The target is a bacterial type II toxin-antitoxin system RelE/ParE family toxin.

Target sequence: MVFIESSRFSDRRRRYLDDDAFRSLQNLILMHPEQGRLIRGGRGLRKIRFAPSGRGKSGAFRVIYYLAVGESIIYLLDLYSKSDKDDLTPDEIKALAALIKP

Starting nanobody, numbered sequentially along the chain: QVQLVESGGGLVQAGDSLRLSCAASGRTSIVTSYGWFRQAPGKERERVASIRWRSGGTDYADSVKGRFTISRDNAKRTLYLQMNTLKPEDTAVYYCAAVDDDDDLYWGQGTQVTVSS

Here is the predicted structure of the unmutated complex.
């Protein structure tokens, strides 16, 4: 299973997650890659909550990803703090979905 | 909160079998999946096997397929890893893991498995 990052994800990951935290996120997704909650209207985009320390709500993030089952690839598309943002807007979902080939 | 305690590790010879156990306690009703990870010296922690609690669906790393089997006993709140045909490259600390319905990941303390040739 290979992880591929969007530029938006990479920029935000470098700001918010050290290497150990990023490894923990990868392990969380690898538990069951297809179990992240499907985003309605997201054309297969999934969301998962990630708290790197496992402590307090201030460390919680939302991670948006896409599982390319036939290619054994996980596309990491977006990362944002849940304290800064509740949910993606329909336009944001459409924009992220456009990054993924049918 | 979920607490996980591994047991059953030890020193064995190549070709032997070993069964690991993971006792889960606390708010286990919110757990959606369990798994086993391992970490060899100088390497990254890697997923070995996982099981969806509700469906019983399983997944395995390619390196252990056909040799390792994950299973559960709901009555005992216990997760198992049956490891057959062990190889020296299976030497690692083995960790039990759980994910809850908020996607929080919990770890046990680990149990050492050493496979000598």
């Amino acid at each position: 299973m290979v992880f591929i990052e969007s530029s938006r994800f990479s920029d935000r990951r470098r700001r918010y997650l050290d290497d150990d935290a990023f490894r923990s996120l990868q392990n969380l997704i690898l538990m069951h890659p297809e179990q992240g909650r499907l985003i309605r209207g997201g054309r297969g985009l999934r969301k998962i909550r990630f708290a790197p320390s496992g402590r307090g709500k201030s460390g919680a993030f939302r991670v948006i990803y896409y599982l390319a089952v036939g290619e054994s690839i996980i596309y990491l598309l977006d990362l944002y703090s849940k304290s800064d943002k509740d949910d993606l807007t329909p336009d944001e979902i459409k924009a992220l979905a456009a990054l993924i080939k049918p | 909160q979920v607490q996980l305690v591994e047991s059953g590790g030890g020193l064995v010879q190549a070709g032997d079998s070993l069964r690991l156990s993971c006792a889960a306690s606390g708010r286990t009703s919110i757990v959606t999946s369990y798994g086993w990870f391992r970490q060899a010296p100088g390497k990254e922690r890697e997923r070995v096997a996982s099981i969806r609690w509700r469906s019983g669906g399983t997944d395995y790393a390619d390196s252990v397929k056909g040799r390792f089997t994950i299973s559960r006993d709901n009555a005992k709140r216990t997760l198992y890893l049956q490891m057959n045909t062990l190889k020296p490259e299976d030497t690692a600390v083995y960790y039990c893991a759980a994910v809850d319905d908020d996607d929080d990941l919990y770890w046990g303390q680990g149990t050492q498995v050493t496979v000598s040739s």

All structures and binding effects here are computed predictions, not laboratory measurements.

## Round 1

Our first template is the starting nanobody, whose G35 grazes target M31 and whose D103 rests on target I48. What is the net effect of G to V at position 35 with D to N at position 103? A large predicted loss in binding. No reliable complex emerges, perhaps because valine crowds M31.

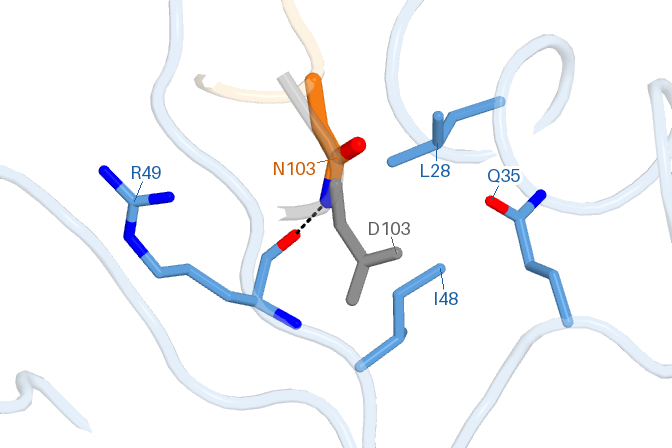
D to N at position 103 (old side chain gray, new orange), with target L28, I48 and R49 in blue. In every panel, a dashed line is a polar contact in that particular model; a bond that most other predictions lack is treated as absent in the text.

## Round 2

Binder S33 and A97 brush target M31, while binder V99 lies against target L28 and M31. Assume S to M at position 33, A to I at 97 and V to I at 99. Is binding predicted to drop? Yes, sharply. The binder's placement becomes uncertain, possibly from too much combined bulk.

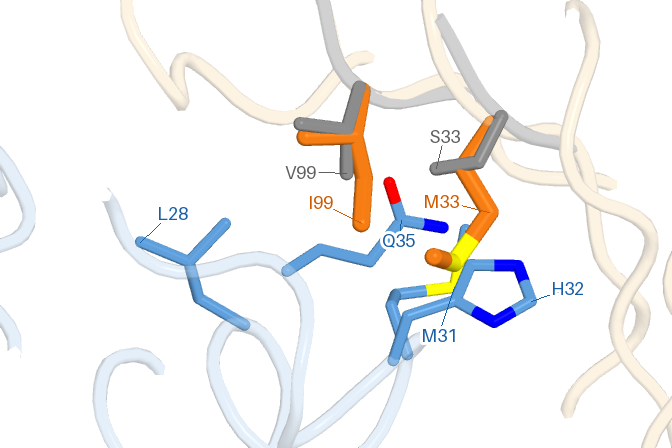
V to I at 99 and S to M at 33, overlaid on the earlier pose, with target M31 and H32.

## Round 3

Binder S50 hydrogen-bonds to the backbone of target M31, which binder V99 also touches. If S to H at position 50 and V to L at 99 were the only differences, would binding stay the same? No, it is predicted to fall steeply. No convincing fit appears; histidine may not suit serine's space.

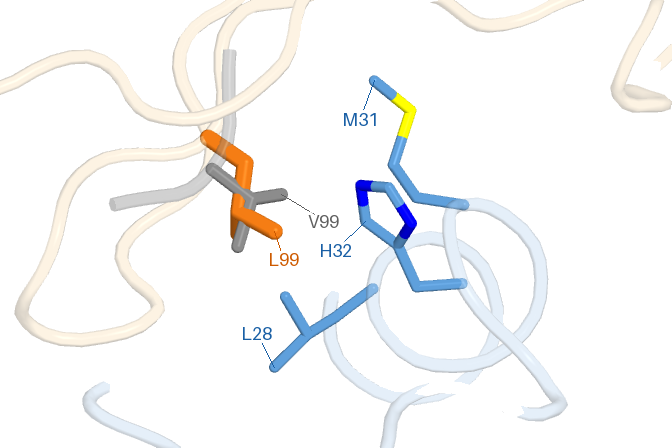
V to L at 99, with target L28, M31 and H32.

## Round 4

Binder V99 meets target L28 and M31, and binder D104 forms a salt bridge with target R49. What comes of V to M at position 99 with D to H at 104? A predicted gain in binding, making this the template.

M99 keeps both partners, and H104 hydrogen-bonds to the backbone of target R55. Binder S33 gains a hydrogen bond to target H32, and binder S50 settles against target M31. Flexible, unbranched methionine may fit this hydrophobic patch better, though either substitution could be responsible.

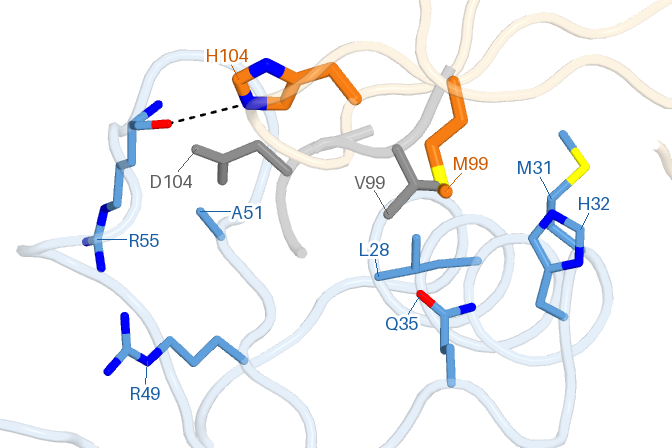
V to M at 99 and D to H at 104, with target L28, M31, R49 and R55.

## Round 5

Binder R52 touches target H32, binder D103 now touches target L28, and binder S55 has no steady partner. Assume R to Y at position 52, S to G at 55 and D to N at 103. Does predicted binding drop? No, it rises greatly, and all three enter the template.

Y52 rests on H32, while N103 keeps L28 and hydrogen-bonds to the backbone of target R49. Binder D102 gains a salt bridge and a backbone hydrogen bond to R49. Unlike aspartate, asparagine can donate a hydrogen bond, which may help seat the loop, but its contribution is not isolated.

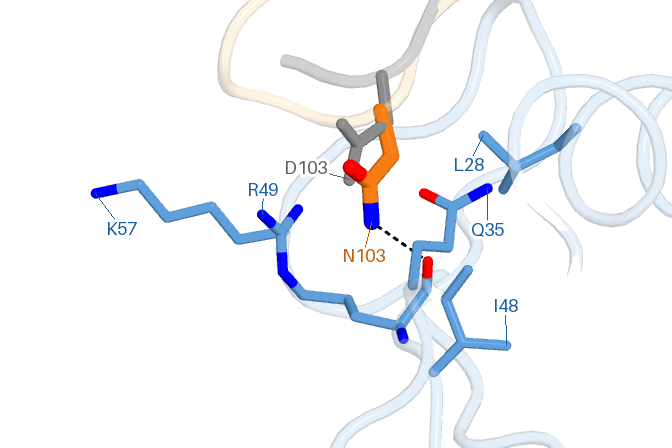
D to N at 103, with target L28, I48 and R49.

## Round 6

Binder I51 skims target H32, and binder N103 holds target L28 and R49. With only I to L at position 51 and N to E at 103, would binding stay level? No, it is predicted to weaken greatly. E103 touches target L28 and I48 and forms a salt bridge with R49, but hydrogen bonds from binder S50 to H32 and the binder's D102 backbone to R49 disappear. The new charge pair may not repay those losses.

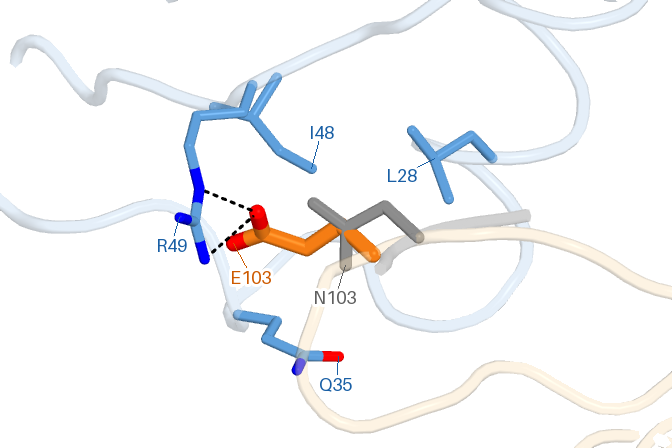
N to E at 103, with target L28, I48 and R49.

## Round 7

Binder A97, N103 and L105 lie beside target M31, R49 and N27, respectively. What is the net effect of A to I at position 97, N to W at 103 and L to Y at 105? A heavy loss in predicted binding. The modelled complex is unreliable, plausibly because three enlargements overfill the interface.

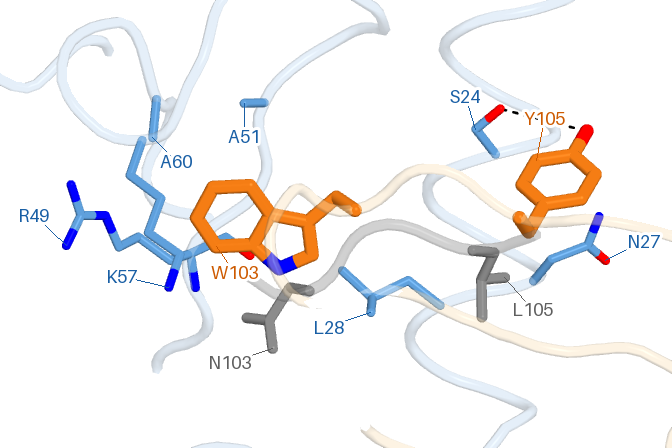
N to W at 103 and L to Y at 105, with target N27, L28 and R49.

## Round 8

Binder A97 and M99 adjoin target M31, and binder N103 bonds to target R49. Suppose we make A to Y at position 97, M to S at 99 and N to F at 103. Is binding expected to fall? Yes, a long way. No dependable arrangement remains; crowding, lost packing and a missing hydrogen bond could all contribute.

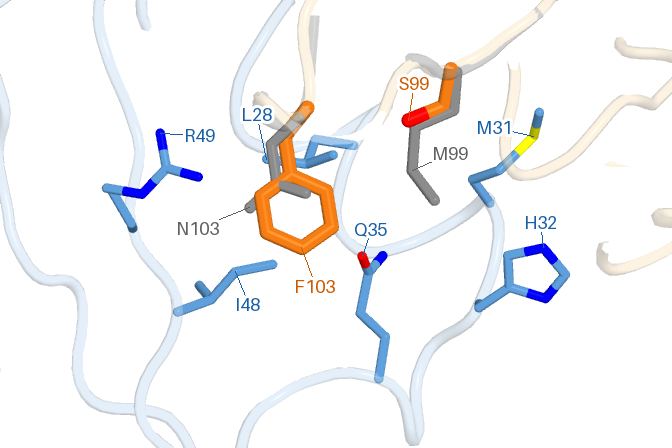
N to F at 103 and M to S at 99, overlaid on the earlier pose, with target L28, M31 and R49.

## Round 9

Binder D59 grazes target P33, and binder M99 covers target L28 and M31. Would D to W at position 59 and M to I at 99 leave binding unchanged? No, predicted binding falls sharply. W59 meets target E71, I99 trades L28 for target N27, and binder R47 reaches M31 and P33. Binder S50 and D102 lose hydrogen bonds, suggesting a shift into a poorer position.

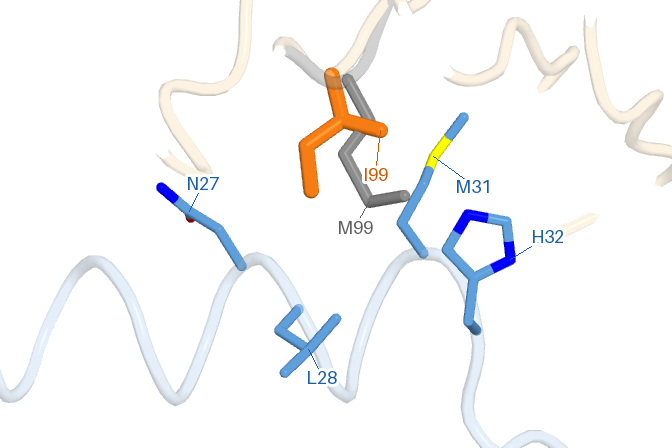
M to I at 99, the old binder overlaid on the new pose, with target N27, L28 and M31.

## Round 10

Binder A97 just reaches target M31, and binder L105 leans on target N27 and L28. What follows from A to V at position 97 with L to I at 105? A net loss in predicted binding. V97 presses against M31 and I105 keeps both partners, but binder D102 loses its backbone hydrogen bond to target R49. Branching near the backbone may nudge the loop.

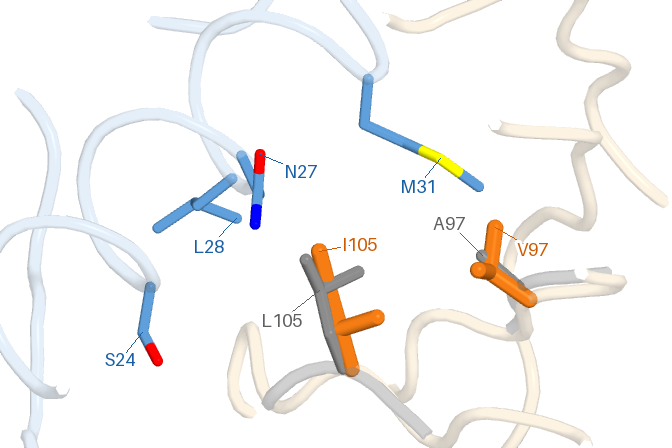
L to I at 105 and A to V at 97, with target N27, L28 and M31.

## Round 11

Binder S50 bonds to target M31 and H32, while binder D102 and N103 hold target R49. Assume S to Y at position 50, D to Q at 102 and N to W at 103. Is binding predicted to drop? Yes, severely. No credible complex forms, perhaps because the charge pair is gone and large rings replace small polar groups.

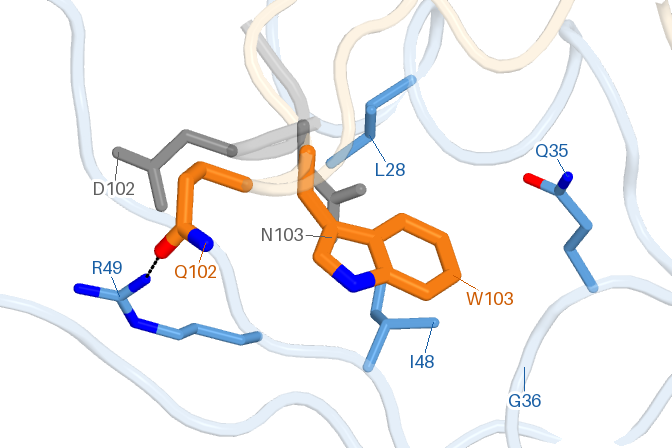
N to W at 103 and D to Q at 102, with target L28 and R49.

## Round 12

Binder A97 borders target M31, and binder L105 contacts target N27 and L28. If A to S at position 97 and L to Y at 105 were the only changes, would binding hold? No, a large decrease is predicted. The docking is uncertain; tyrosine may be too large for leucine's place.

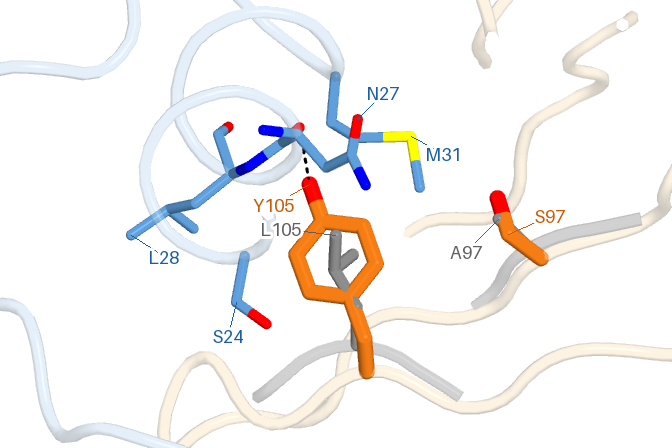
L to Y at 105 and A to S at 97, with target N27, L28 and M31.

## Round 13

Binder I51 skims target H32, and binder W53 makes no lasting contact. What is the net effect of I to Q at position 51 with W to K at 53? A predicted gain in binding, and both join the template.

Neither adds a contact. Binder L105 now reaches target M31, while hydrogen bonds from binder R47 to target L30 and the binder's D102 backbone to target R49 vanish. These contacts do not readily explain the gain.

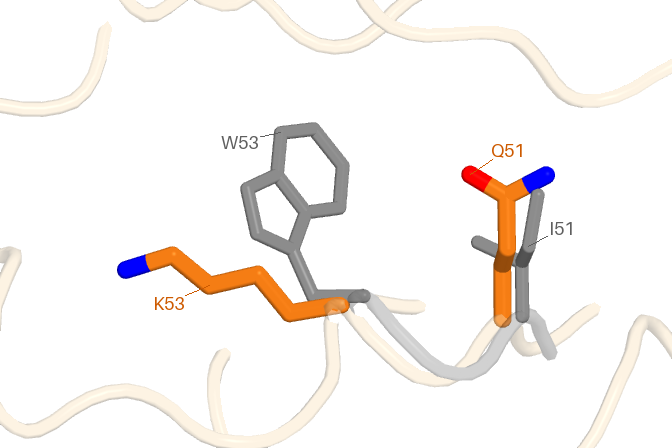
I to Q at 51 and W to K at 53, with no target residue near enough to draw.

## Round 14

Binder G35 grazes target M31, binder M99 covers target L28 and M31, and binder D102 pairs with target R49. Assume G to S at position 35, M to S at 99 and D to G at 102. Does predicted binding drop? Yes, greatly. Both serines touch M31 and binder R47 regains its bond to target L30, but losing the salt bridge and methionine's L28 contact probably costs more.

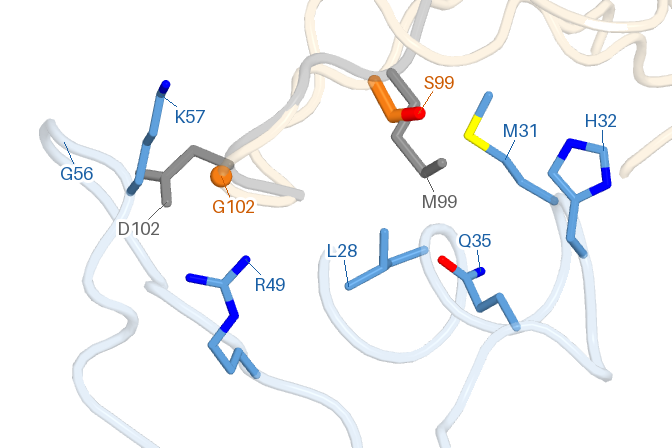
M to S at 99 and D to G at 102, with target L28, M31 and R49.

## Round 15

Binder D102 pairs with target R49, and binder H104 now rests on target S53. With just D to E at position 102 and H to L at 104, would binding remain the same? Yes, it is predicted to stay about level, so the template stands. E102 makes a backbone hydrogen bond to R49, possibly offsetting the lost salt bridge, and L104 only brushes S53.

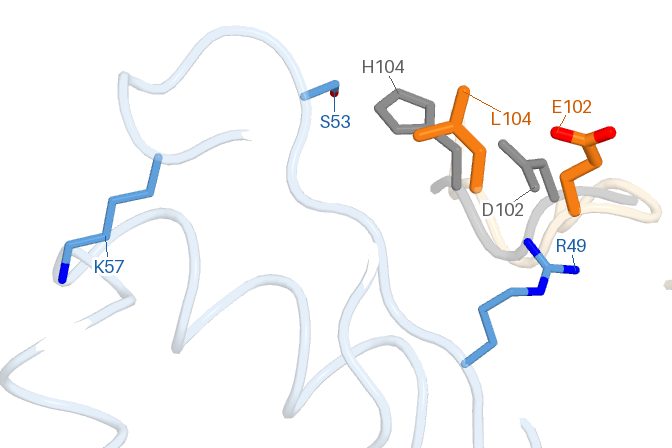
D to E at 102 and H to L at 104, with target R49 and S53.

## Round 16

Binder G35 skims target M31, binder A97 now presses against it, and binder D102 pairs with target R49. What results from G to R at position 35, A to V at 97 and D to G at 102? A large predicted loss in binding. No trustworthy complex emerges, possibly reflecting crowding at M31 and the missing salt bridge.

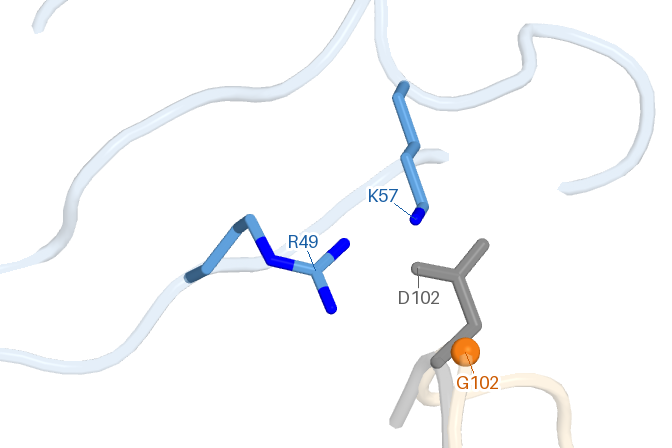
D to G at 102, overlaid on the earlier pose, with target R49 and K57.

## Round 17

Binder Y34 brushes target M31, and binder Y52 lies against target H32. Suppose Y to S at position 34 and Y to F at 52. Is binding expected to drop? Yes, steeply. Both contacts persist, but binder S33 lets go of H32 and binder A97 loses its packing against M31. Binder Y34 may brace its neighbours, though the substitutions are not tested separately.

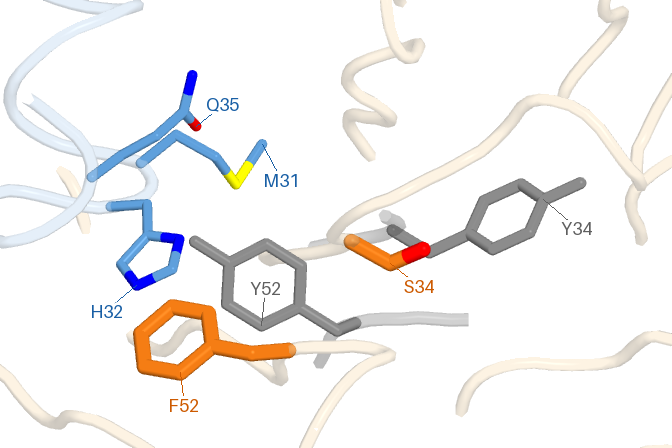
Y to F at 52 and Y to S at 34, with target M31 and H32.

## Round 18

Binder Y52 meets target H32, and binder L105 spans target N27, L28 and M31. Would Y to F at position 52 and L to E at 105 leave binding as it is? No, it is predicted to plunge. The binder finds no clear placement, plausibly because burying a charge against hydrophobic residues is costly.

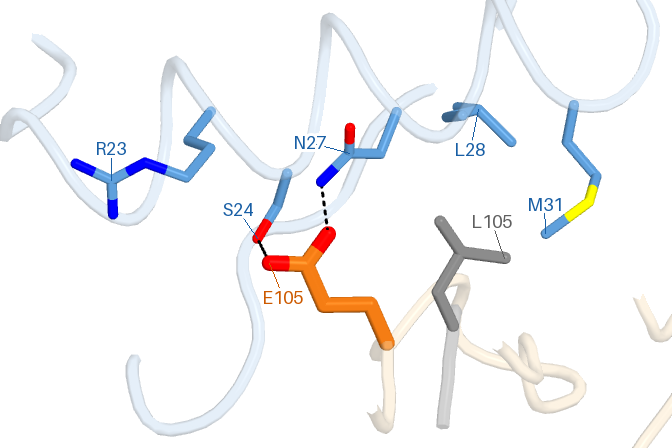
L to E at 105, with target N27, L28 and M31.

## Round 19

Binder Y34 grazes target M31, binder S50 bonds to its backbone, and binder N103 holds target L28 and R49. What is the net effect of Y to S at position 34, S to T at 50 and N to D at 103? A large loss in predicted binding, with no reliable complex. Removing asparagine's hydrogen-bond donor is one possible cause.

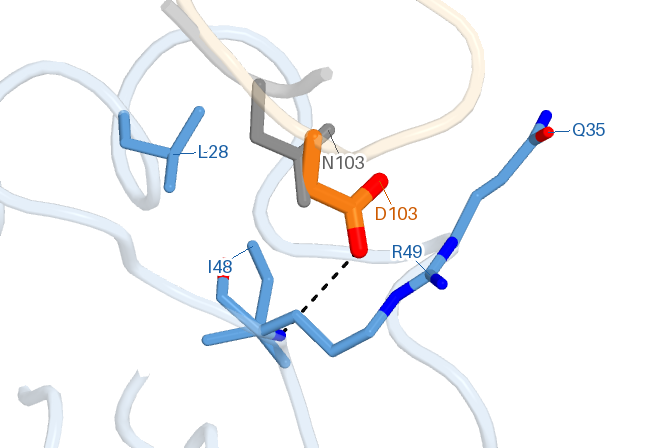
N to D at 103, with target L28, I48 and R49.

## What the target wants

The best design carries the substitutions of rounds 4, 5 and 13 and is predicted to bind far better than the start.

Its sequence: QVQLVESGGGLVQAGDSLRLSCAASGRTSIVTSYGWFRQAPGKERERVASQYKRGGGTDYADSVKGRFTISRDNAKRTLYLQMNTLKPEDTAVYYCAAMDDDNHLYWGQGTQVTVSS

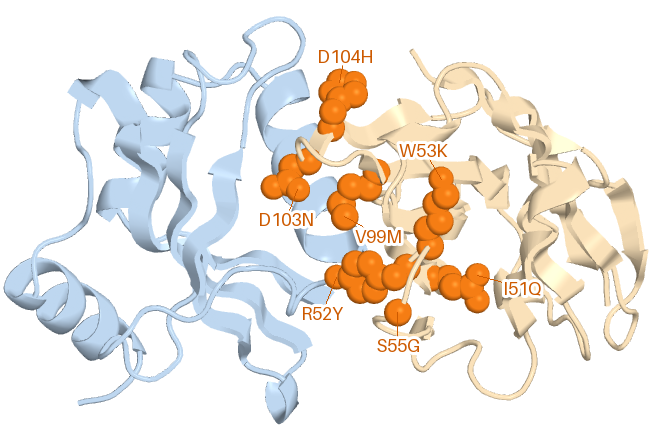
The final complex, target pale blue and binder pale orange, with side chains that differ from the start as orange spheres.

The predictions favor hydrophobic cover for the target helix bearing N27, L28, L30 and M31, supplied by binder F37, M99, L105 and W107, with binder R47 also against L30. Around target M31 they favor small binder residues: G35, A97 and the hydrogen-bonding S50. Target H32 takes a hydrogen bond from binder S33 and an aromatic neighbour in binder Y52. Target R49 is best served by an acidic residue at binder position 102 and a neutral amide at 103, while position 104 appears more tolerant.

Because substitutions always come in groups, individual preferences remain inferences. With that caution, the predictions favor keeping binder Y34 and avoiding added bulk at 35, 50 and 97, serine or branched residues at 99, glycine at 102, acidic or aromatic residues at 103, and tyrosine or glutamate at 105.